Mutating an antibody Fv against a response regulator transcription factor

The target was a response regulator transcription factor from Gallaecimonas pentaromativorans, possibly a single domain of it: MSTPSLVAIVDDEAPIRAALNSLVRVLGYQAVEFDCAEAFLASAAYSHSQCQCLIVDVQMPGMSGLELLDKLKNEANPLPVIIISAHFESKTKQKPDGALCMLSKPFSAEQMIACLDEALSA

The starting Fv, numbered sequentially along each chain, was: VH: QVQLQESGPGLVKPSETLSLTCTVSGFSKSSLLWSWIRQPPGKGLEWIGYIFSKGFSNFHSPLKSRVTISVDTSKNQFSLKLSSVTAADTAVYYCAKAGDYTGSDGVPAFQYAYWGQGTLVTVSS VL: DIQMTQSPSSLSASVGDRVTITCRASENNDFSLAWYQQKQGKAPKLLLYADSNLADGVPSRFSGSGSGTDYTLTISSLQPEDFATYFCQHHLSATFTFGQGTKLEIK

Co-folded model of the target and the binder:
């Protein structure tokens, strides 16, 4: 009976953050929210490695989700990253290097379950 | 167009296992979250538990030790087993399924859009 | 499990009245609240999801609001067909907890 894994959620739109938080919790995990990448980087979730998975949206003011992913890669940070992208401008279907998963909105609960299982099985 | 129907014995003896099946018919694009809810006569709704069709599940804590929810591999049925029943388990039992709702955000929502008619199960000698 | 407390437990109102039903969660929670209507002898019917979104076919006289621990269902102008019991429900921490219900009787 272990403490549920903590998932960090980074998204600049409050309704989306709340929906992701609710989804993560229904799936049996704990969640902590940040409204930008910089807030996550200033947090104990990052500095003290308190979270076991990061869900981050691609498009945000300031540092983007892809820039945050690159920062974590450059640090050799093993934190699993799930990229969430809005319905498409770019038409690319390949996940970014260093990300565990990429999910295009709208996505299914089964897709998120698969990503979280992979991220948190270690 | 999606229809759910509960089936199973309407009478179960104390200490035995209550066993119900929910059959889903019609076309559905809904989420994979499948649930059982019950309502004792004259009382409110009590969520029993849910299962996603390929494994993850959770249950109402007071019932957890007595409840099994499973999905038939045919994708048309899921079931409830409640062991060691007493008179307190007398209720109308509903199966329910989440709809294809997302918020404006494209993230899945878990609200019960589809319900069976309910079936009364009486626990009595 | 999280407890959901509805208020009032019952009420009577006249056709045309504005009716408000409240739902309080025992813990601070995120927006994941739904409202259901149940007419006697029938299965519950989804009215609102994700706090304030109307389910398909639900009249616009129904609305929802709230945040944190406190949520409301409002019927802006009560109709005879709105006689029913109303339940709130949320899905936080992998549980789906219903309120005890509010019985609405029309005078």
């Amino acid at each position: 009976m272990s403490t549920p894994s903590l998932v960090a959620i980074v998204d600049d739109e409050a309704p989306i953050r709340a929906a992701l938080n609710s989804l993560v919790r229904v799936l049996g995990y704990q969640a902590v929210e940040f409204d930008c990448a910089e807030a996550f980087l200033a947090s104990a979730a990052y500095s003290h490695s308190q979270c076991q998975c990061l869900i981050v949206d691609v498009q945000m003011p300031g540092m983007s989700g892809l820039e945050l992913l690159d920062k974590l890669k450059n640090e050799a940070n093993p934190l699993p990253v799930i990229i969430i992208s809005a319905h498409f401008e770019s038409k690319t279907k390949q996940k970014p290097d260093g990300a565990l998963c990429m999910l295009s909105k709208p996505f299914s609960a089964e897709q998120m379950i698969a990503c979280l299982d992979e991220a948190l099985s270690a | 167009q999606v229809q759910l129907q509960e089936s199973g014995p309407g009478l179960v003896k104390p200490s035995e296992t209550l066993s119900l099946t929910c059959t889903v018919s019609g076309f559905s694009k809904s989420s994979l979250l499948w649930s059982w809810i019950r309502q004792p006569p004259g009382k409110g709704l009590e969520w029993i538990g849910y299962i996603f069709s390929k494994g993850f599940s959770n249950f109402h804590s007071p019932l957890k030790s007595r409840v099994t929810i499973s999905v038939d591999t045919s994708k048309n049925q899921f079931s409830l087993k409640l062991s060691s029943v007493t008179a307190a388990d007398t209720a109308v039992y509903y199966c329910a399924k989440a709809g294809d709702y997302t918020g404006s955000d494209g993230v899945p929502a878990f609200q019960y859009a589809y319900w069976g008619q309910g079936t009364l199960v009486t626990v009595s000698s | 499990d999280i407890q959901m407390t509805q208020s009032p437990s019952s009420l009577s109102a006249s056709v045309g009245d504005r009716v408000t039903i409240t739902c309080r969660a025992s813990e601070n929670n995120d927006f994941s609240l739904a409202w259901y209507q149940q007419k006697q002898g029938k299965a519950p019917k989804l009215l609102l999801y994700a706090d304030s979104n109307l389910a398909d076919g639900v009249p616009s006289r129904f609305s929802g609001s709230g945040s944190g621990t406190d949520y409301t269902l409002t019927i802006s102008s009560l109709q005879p067909e709105d006689f029913a019991t109303y339940f709130c429900q949320h899905h936080l921490s992998a549980t789906f907890t219903f309120g005890q219900g509010t019985k609405l009787e029309i005078k």

No experiments were involved, so every structure and every effect on binding described here is a computational prediction.

1. The first mutant changed light-chain Ser93 to Asn, in CDR-L3, and it ranked higher than the starting design. Serine had only grazed the target's Arg25, and the longer, still polar asparagine did the same. The one new contact was elsewhere, where heavy-chain Phe52 settled against the target's Val26, so the local contacts did not really explain the gain. This mutant became the working design.

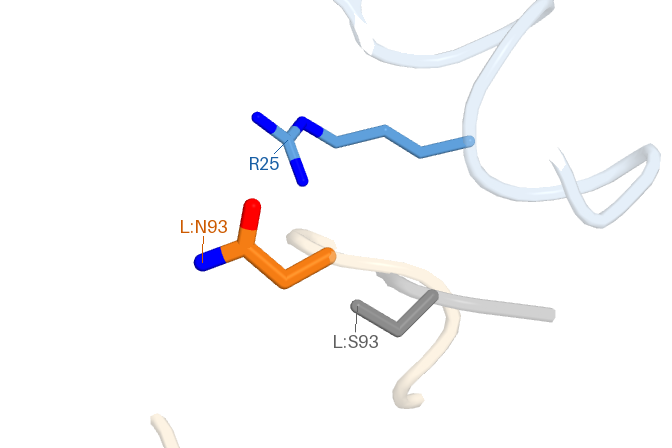
Light-chain Ser93 to Asn beside the target's Arg25, with the old side chain in gray, the new one in orange and the target in blue. Each close-up shows one of several predicted models, with close polar atoms joined by dashes; the text goes by what most predictions agree on, which may be fewer bonds.

2. Heavy-chain Gly106 to Leu, in CDR-H3, was computed to be strongly unfavorable. The glycine had made a main-chain hydrogen bond with the backbone of Phe107, in a loop of the target. With leucine there, the Fv could no longer be placed reliably on the target. Glycine lets two backbones come very close and can adopt angles that other residues resist, and either property may have mattered.

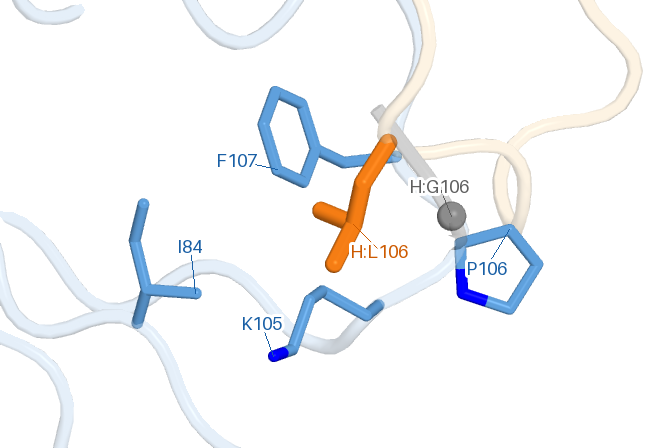
Heavy-chain Gly106 to Leu, overlaid on the earlier pose, with the target's Ile84, Lys105, Pro106 and Phe107.

3. Three heavy-chain mutations came together: Ser30 to Phe, Gly106 to Arg and Phe110 to His. The mutant ranked far lower than the working design and had no dependable pose. Ser30, in CDR-H1, had only brushed the target's Glu110, whereas Phe110, in CDR-H3, had rested on the target's nonpolar Leu23, Val26 and Ala109. Histidine brought polarity to that patch, and the glycine was gone again, but the effects could not be separated.

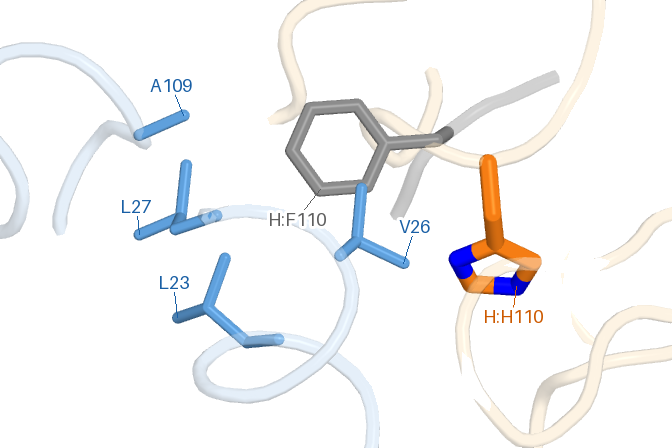
Heavy-chain Phe110 to His, superimposed on the earlier pose, with the target's Leu23, Val26, Leu27 and Ala109.

4. With heavy-chain Gly106 to Tyr as its only mutation, the next mutant ranked much lower. Where glycine had paired with the backbone of the target's Phe107, tyrosine left the whole binding mode uncertain. An aromatic ring had now fared like an aliphatic chain, which suggested that the difficulty lay in having a sizeable side chain there, whatever its chemistry.

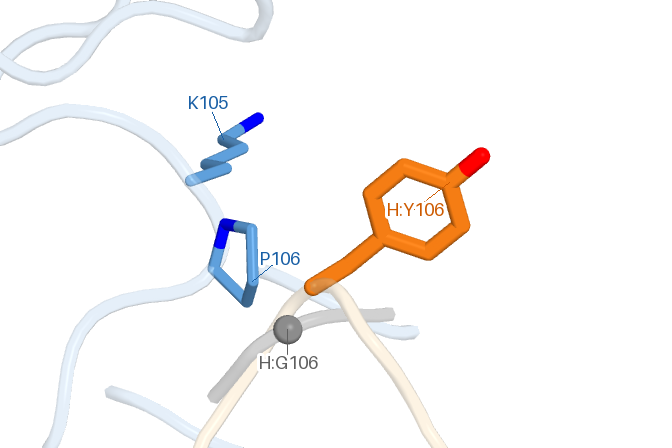
Heavy-chain Gly106 to Tyr near the target's Lys105 and Pro106.

5. This mutant combined heavy-chain Lys29 to Arg, heavy-chain Pro108 to Arg and light-chain Asn93 to Tyr, and the set was computed to be highly unfavorable. No trustworthy complex emerged. Lys29 and Asn93 had been marginal, skimming the target's Glu110 and Arg25 respectively. Pro108, in CDR-H3, had nestled among the target's Leu23, Phe107, Ser108 and Ala109. A long, charged side chain in that largely nonpolar spot was a plausible cause, though it was not tested alone.

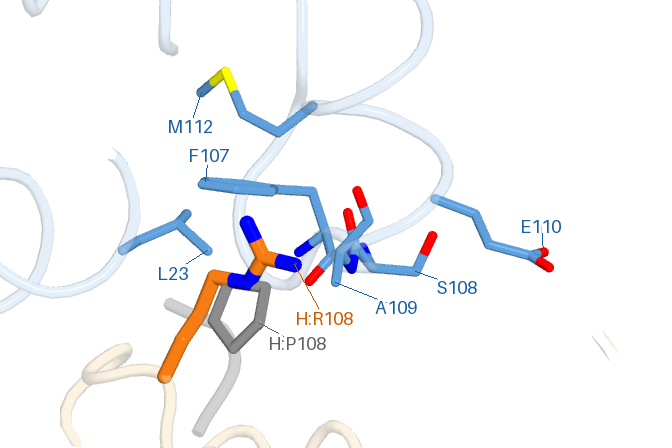
Heavy-chain Pro108 to Arg, laid over the earlier pose, among the target's Leu23, Phe107, Ser108, Ala109, Glu110 and Met112.

6. Heavy-chain Leu33 to Phe, Asp105 to Phe and Gly106 to His together ranked far below the working design. Leu33 had lightly touched the target's Val26, and Asp105 had sat loosely by its Pro15, Ile16, Ala19 and Lys105. The mutant could not be positioned with any certainty. Since replacing Gly106 had been enough to do that before, the result said little about either phenylalanine.

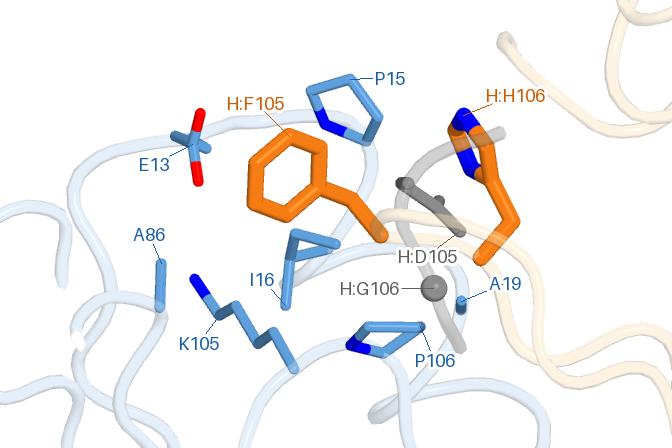
Heavy-chain Asp105 to Phe and Gly106 to His, with the target's Glu13, Pro15, Ile16, Ala19, Ala86, Lys105 and Pro106.

7. The heavy chain next received Ser30 to Asn, Phe56 to Tyr and Phe110 to Gly. The computed effect was very unfavorable, and the pose was again undetermined. Ser30 had been peripheral, while Phe56, in CDR-H2, had lain against the target's Leu27 and Gly28 at the end of a helix. Tyrosine merely added a hydroxyl, but glycine at 110 removed the entire side chain that had covered the target's Leu23, Val26 and Ala109. That looked like the harshest change, although any of the three could have contributed.

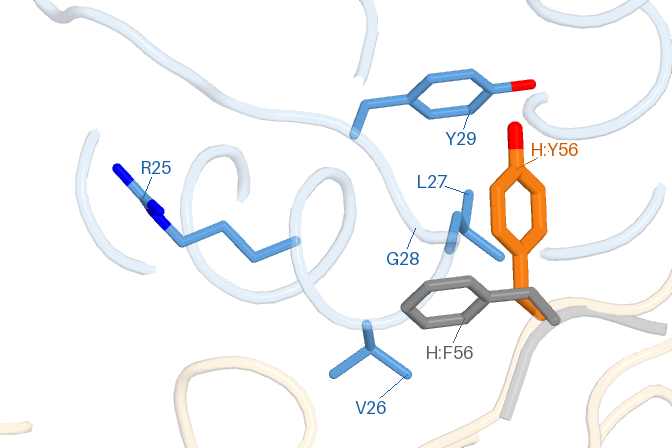
Heavy-chain Phe56 to Tyr, placed on the earlier pose, alongside the target's Arg25, Val26, Leu27, Gly28 and Tyr29.

8. A mutant carrying heavy-chain Lys29 to His, Ser30 to Asn and Pro108 to Leu ranked lower. His29 gave up the lysine's faint contact with the target's Glu110, while Asn30 kept the serine's. Leu108 left the proline's four partners and leaned on the target's Ala19, and the Fv shifted. Heavy-chain Leu33 and Phe110 and light-chain Phe31 picked up packing on the target's Val26, Ser22 and Ala14, respectively. However, heavy-chain Gly106 lost its backbone hydrogen bond, heavy-chain Phe52 came off Val26, and heavy-chain Val107 came off Ala19. The scattered gains apparently did not make up for a displaced CDR-H3.

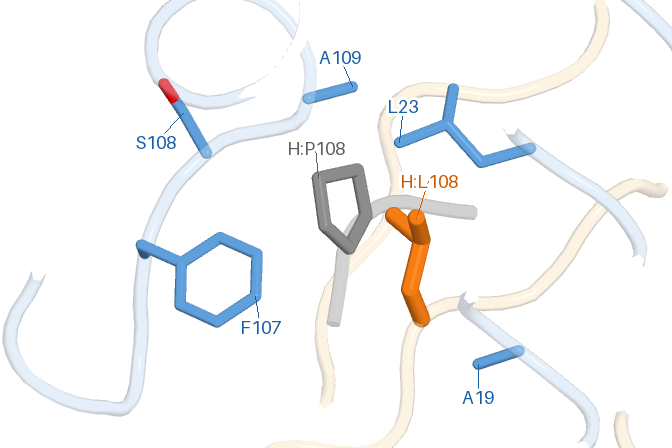
Heavy-chain Pro108 to Leu with the target's Ala19, Leu23, Phe107, Ser108 and Ala109.

9. On its own, heavy-chain Tyr50 to Arg in CDR-H2 was computed to be severely unfavorable. Tyrosine had done two jobs at the target's Val26, packing against the residue and hydrogen bonding to its backbone. Arginine can also donate hydrogen bonds, yet it gave no credible pose. Presumably a flexible, charged chain was a poor substitute for a rigid ring beside this hydrophobic residue.

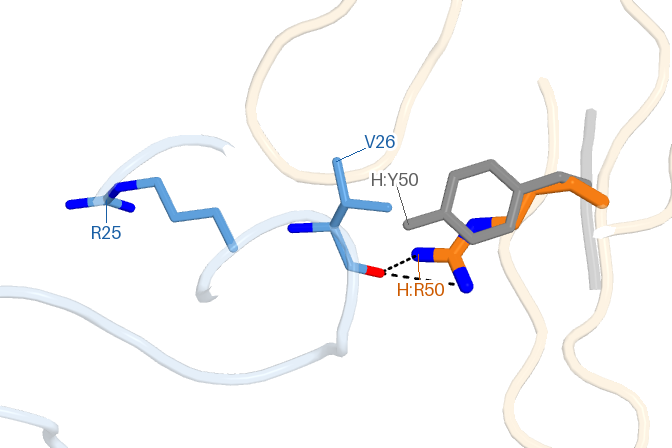
Heavy-chain Tyr50 to Arg next to the target's Arg25 and Val26.

10. Heavy-chain Ser30 to Ala, heavy-chain Val107 to Trp and light-chain Phe31 to Asn made up the next mutant, which ranked much lower and had no well-defined placement. Val107 had fitted against the target's Ala19, Leu20 and Phe107, and light-chain Phe31 had covered its Pro15. Ser30 had hardly been involved. Tryptophan may have been too large for the valine's niche, and asparagine offered proline little nonpolar surface, but neither idea was tested separately.

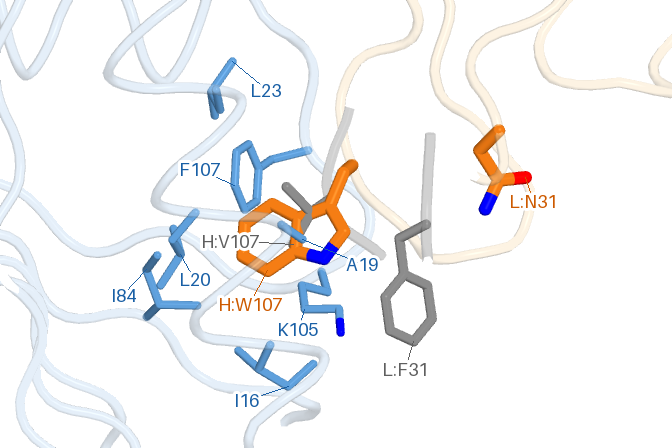
Heavy-chain Val107 to Trp and light-chain Phe31 to Asn, with the target's Ile16, Ala19, Leu20, Leu23, Ile84, Lys105 and Phe107.

11. Heavy-chain Gly106 to Val ranked far lower than the working design. Valine was the smallest replacement tried here, although it branches right beside the main chain, and it too yielded no reliable complex. With leucine, tyrosine and valine each giving this result alone, the likeliest reading was that the backbone pairing with the target's Phe107 depended on glycine's small size or flexibility.

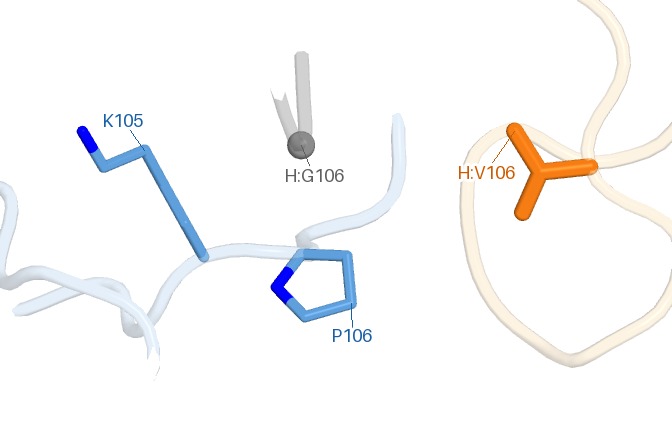
Heavy-chain Gly106 to Val, mapped onto the earlier pose, by the target's Lys105 and Pro106.

12. In CDR-L3, light-chain Ala94 to Tyr was computed to be strongly unfavorable. Alanine had just reached the target's Arg25 and Val26. Tyrosine packed against Arg25 and hydrogen bonded to the backbone of the target's Tyr29, while light-chain Phe31 lost its hold on the target's Pro15. The large ring may have nudged the light chain out of position, but these contacts did not account for so large a drop.

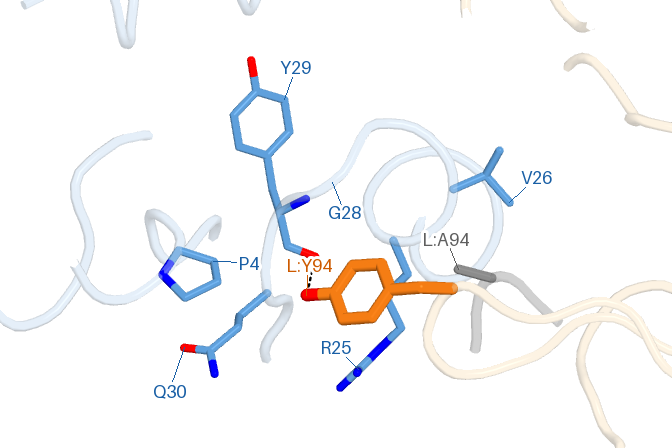
Light-chain Ala94 to Tyr with the target's Pro4, Arg25, Val26, Gly28, Tyr29 and Gln30.

13. When heavy-chain Pro108 was changed to Tyr, the mutant ranked lower. Tyrosine kept the proline's contacts with the target's Phe107, Ser108 and Ala109, traded Leu23 for Ala19, and added hydrogen bonds to the backbone of Phe107 and Ser108. Heavy-chain Phe110 and light-chain Phe31 and Ala94 also gained packing. But heavy-chain Gly106 lost its backbone bond, and heavy-chain Val107 pulled away from the target's Ala19 and Leu20. The leucine mutant had lost that same bond, suggesting that the compact, rigid proline held its neighbors in place.

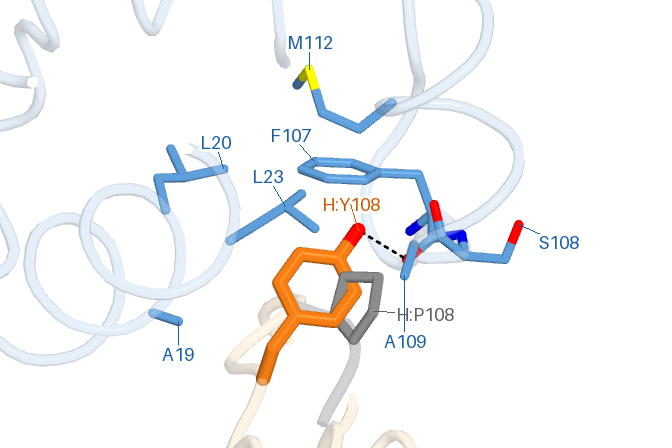
Heavy-chain Pro108 to Tyr amid the target's Ala19, Leu20, Leu23, Phe107, Ser108, Ala109 and Met112.

14. Heavy-chain Phe110 to Ile was computed to be strongly favorable. Of the phenylalanine's partners on the target, Leu23, Val26 and Ala109, isoleucine kept only Val26, and heavy-chain Phe52 lost its own contact with that valine. The gains came at a distance. Heavy-chain Ser31 hydrogen bonded to the target's Glu110 through both backbone and side chain, and light-chain Asn93 now bonded to the target's Arg25. A smaller but still hydrophobic residue may have let the Fv seat itself better, a combination that neither histidine nor glycine had offered. This mutant became the working design.

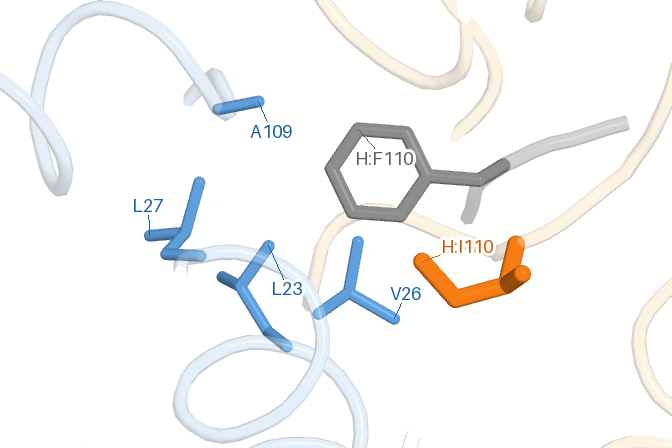
Heavy-chain Phe110 to Ile facing the target's Leu23, Val26, Leu27 and Ala109.

15. Heavy-chain Phe52 to Asn, heavy-chain Asp105 to Tyr and light-chain Ser32 to Leu were introduced together, and the mutant ranked higher. Asn52 exchanged the phenylalanine's packing on the target's Leu27 and Ile113 for a hydrogen bond to the backbone of Val26. Tyr105 covered the target's Pro15 as well as Ile16, a nonpolar pair that probably suited a ring better than a carboxylate. Light-chain Leu32 reached the target's Ala18, where serine had made no lasting contact. Heavy-chain Phe56 also gained Val26, and heavy-chain Val107 moved from the target's Ala19 and Leu20 to its Ile16 and Lys105. No single mutation could be credited, and all three entered the working design.

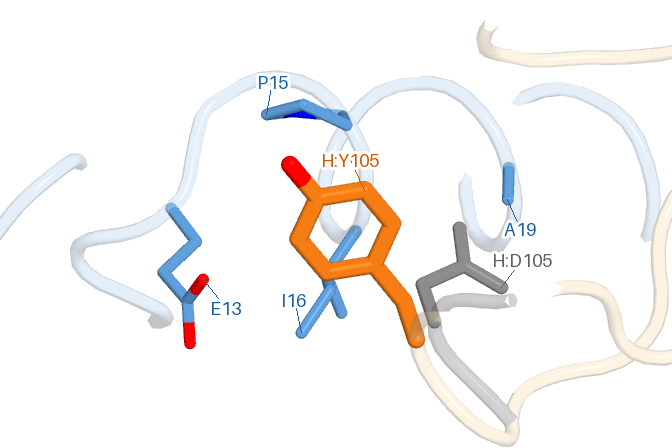
Heavy-chain Asp105 to Tyr with the target's Glu13, Pro15, Ile16 and Ala19.

16. Heavy-chain Lys54 to Arg, in CDR-H2, ranked about level with the working design. Lysine had formed a salt bridge with the target's Asp117. Arginine kept it and added packing against Asp117 and the target's Ile113, to no evident benefit. Either positive side chain seemed to serve, and lysine stayed.

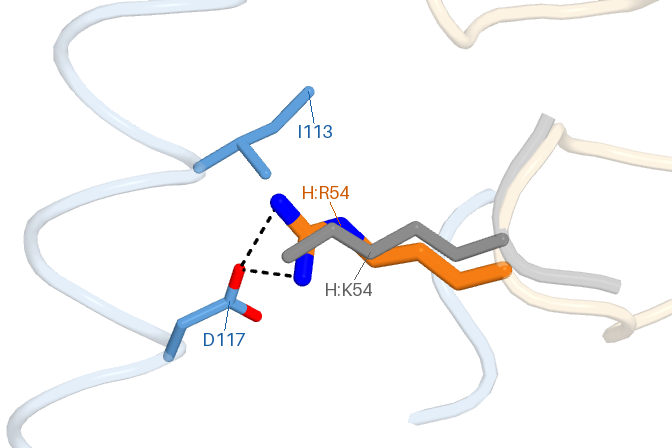
Heavy-chain Lys54 to Arg beside the target's Ile113 and Asp117.

The best design overall was therefore mutant 15, which ranked far higher than the start and had a confidently predicted interface. It carried heavy-chain Phe52 to Asn, Asp105 to Tyr and Phe110 to Ile, with light-chain Ser32 to Leu and Ser93 to Asn.

Its sequence was: VH: QVQLQESGPGLVKPSETLSLTCTVSGFSKSSLLWSWIRQPPGKGLEWIGYINSKGFSNFHSPLKSRVTISVDTSKNQFSLKLSSVTAADTAVYYCAKAGDYTGSYGVPAIQYAYWGQGTLVTVSS VL: DIQMTQSPSSLSASVGDRVTITCRASENNDFLLAWYQQKQGKAPKLLLYADSNLADGVPSRFSGSGSGTDYTLTISSLQPEDFATYFCQHHLNATFTFGQGTKLEIK

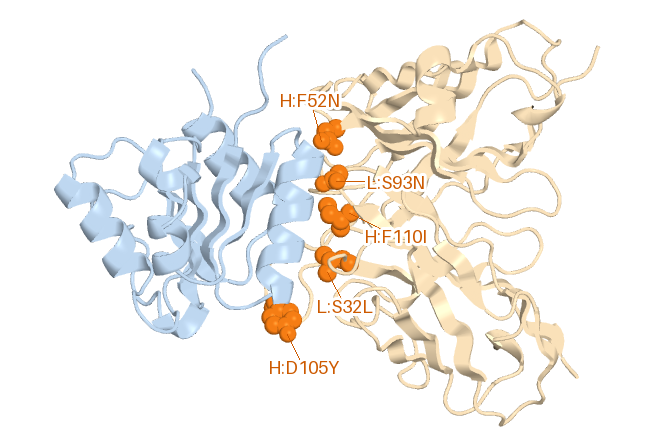
The whole final complex, with the target in pale blue, the Fv in pale orange and the side chains that differ from the start as orange spheres.

So what did this target want? Above all, the predictions favored a CDR-H3 fitted closely to the target's loop around Phe107. That meant glycine at heavy-chain 106 for the backbone hydrogen bond, with valine at 107 and proline at 108 as compact nonpolar neighbors. At heavy-chain 110, they preferred the mid-sized isoleucine to phenylalanine.

The other anchor was the target's helix running from Pro15 to Leu27. Around its Val26, the favored design placed hydrophobic heavy-chain Leu33 and Phe56 and a small light-chain Ala94, with heavy-chain Tyr50 and Asn52 bonding to the valine's backbone. Heavy-chain Tyr105 and light-chain Leu32 covered the helix's other end, and heavy-chain Leu32 lay on the target's Ile113 in the second helix. Polar partners completed the interface: heavy-chain Ser31 for the target's Glu110, a positive residue at heavy-chain 54 for Asp117, and light-chain His91 and Asn93 for Ser22 and Arg25.

The predictions argued against replacing heavy-chain Gly106, enlarging heavy-chain Pro108, swapping heavy-chain Tyr50 for arginine, or putting a large ring at light-chain 94. New contacts at a mutated residue were a poor guide by themselves, and the favored designs were those that added contacts while keeping the backbone pairing with the target's Phe107 intact.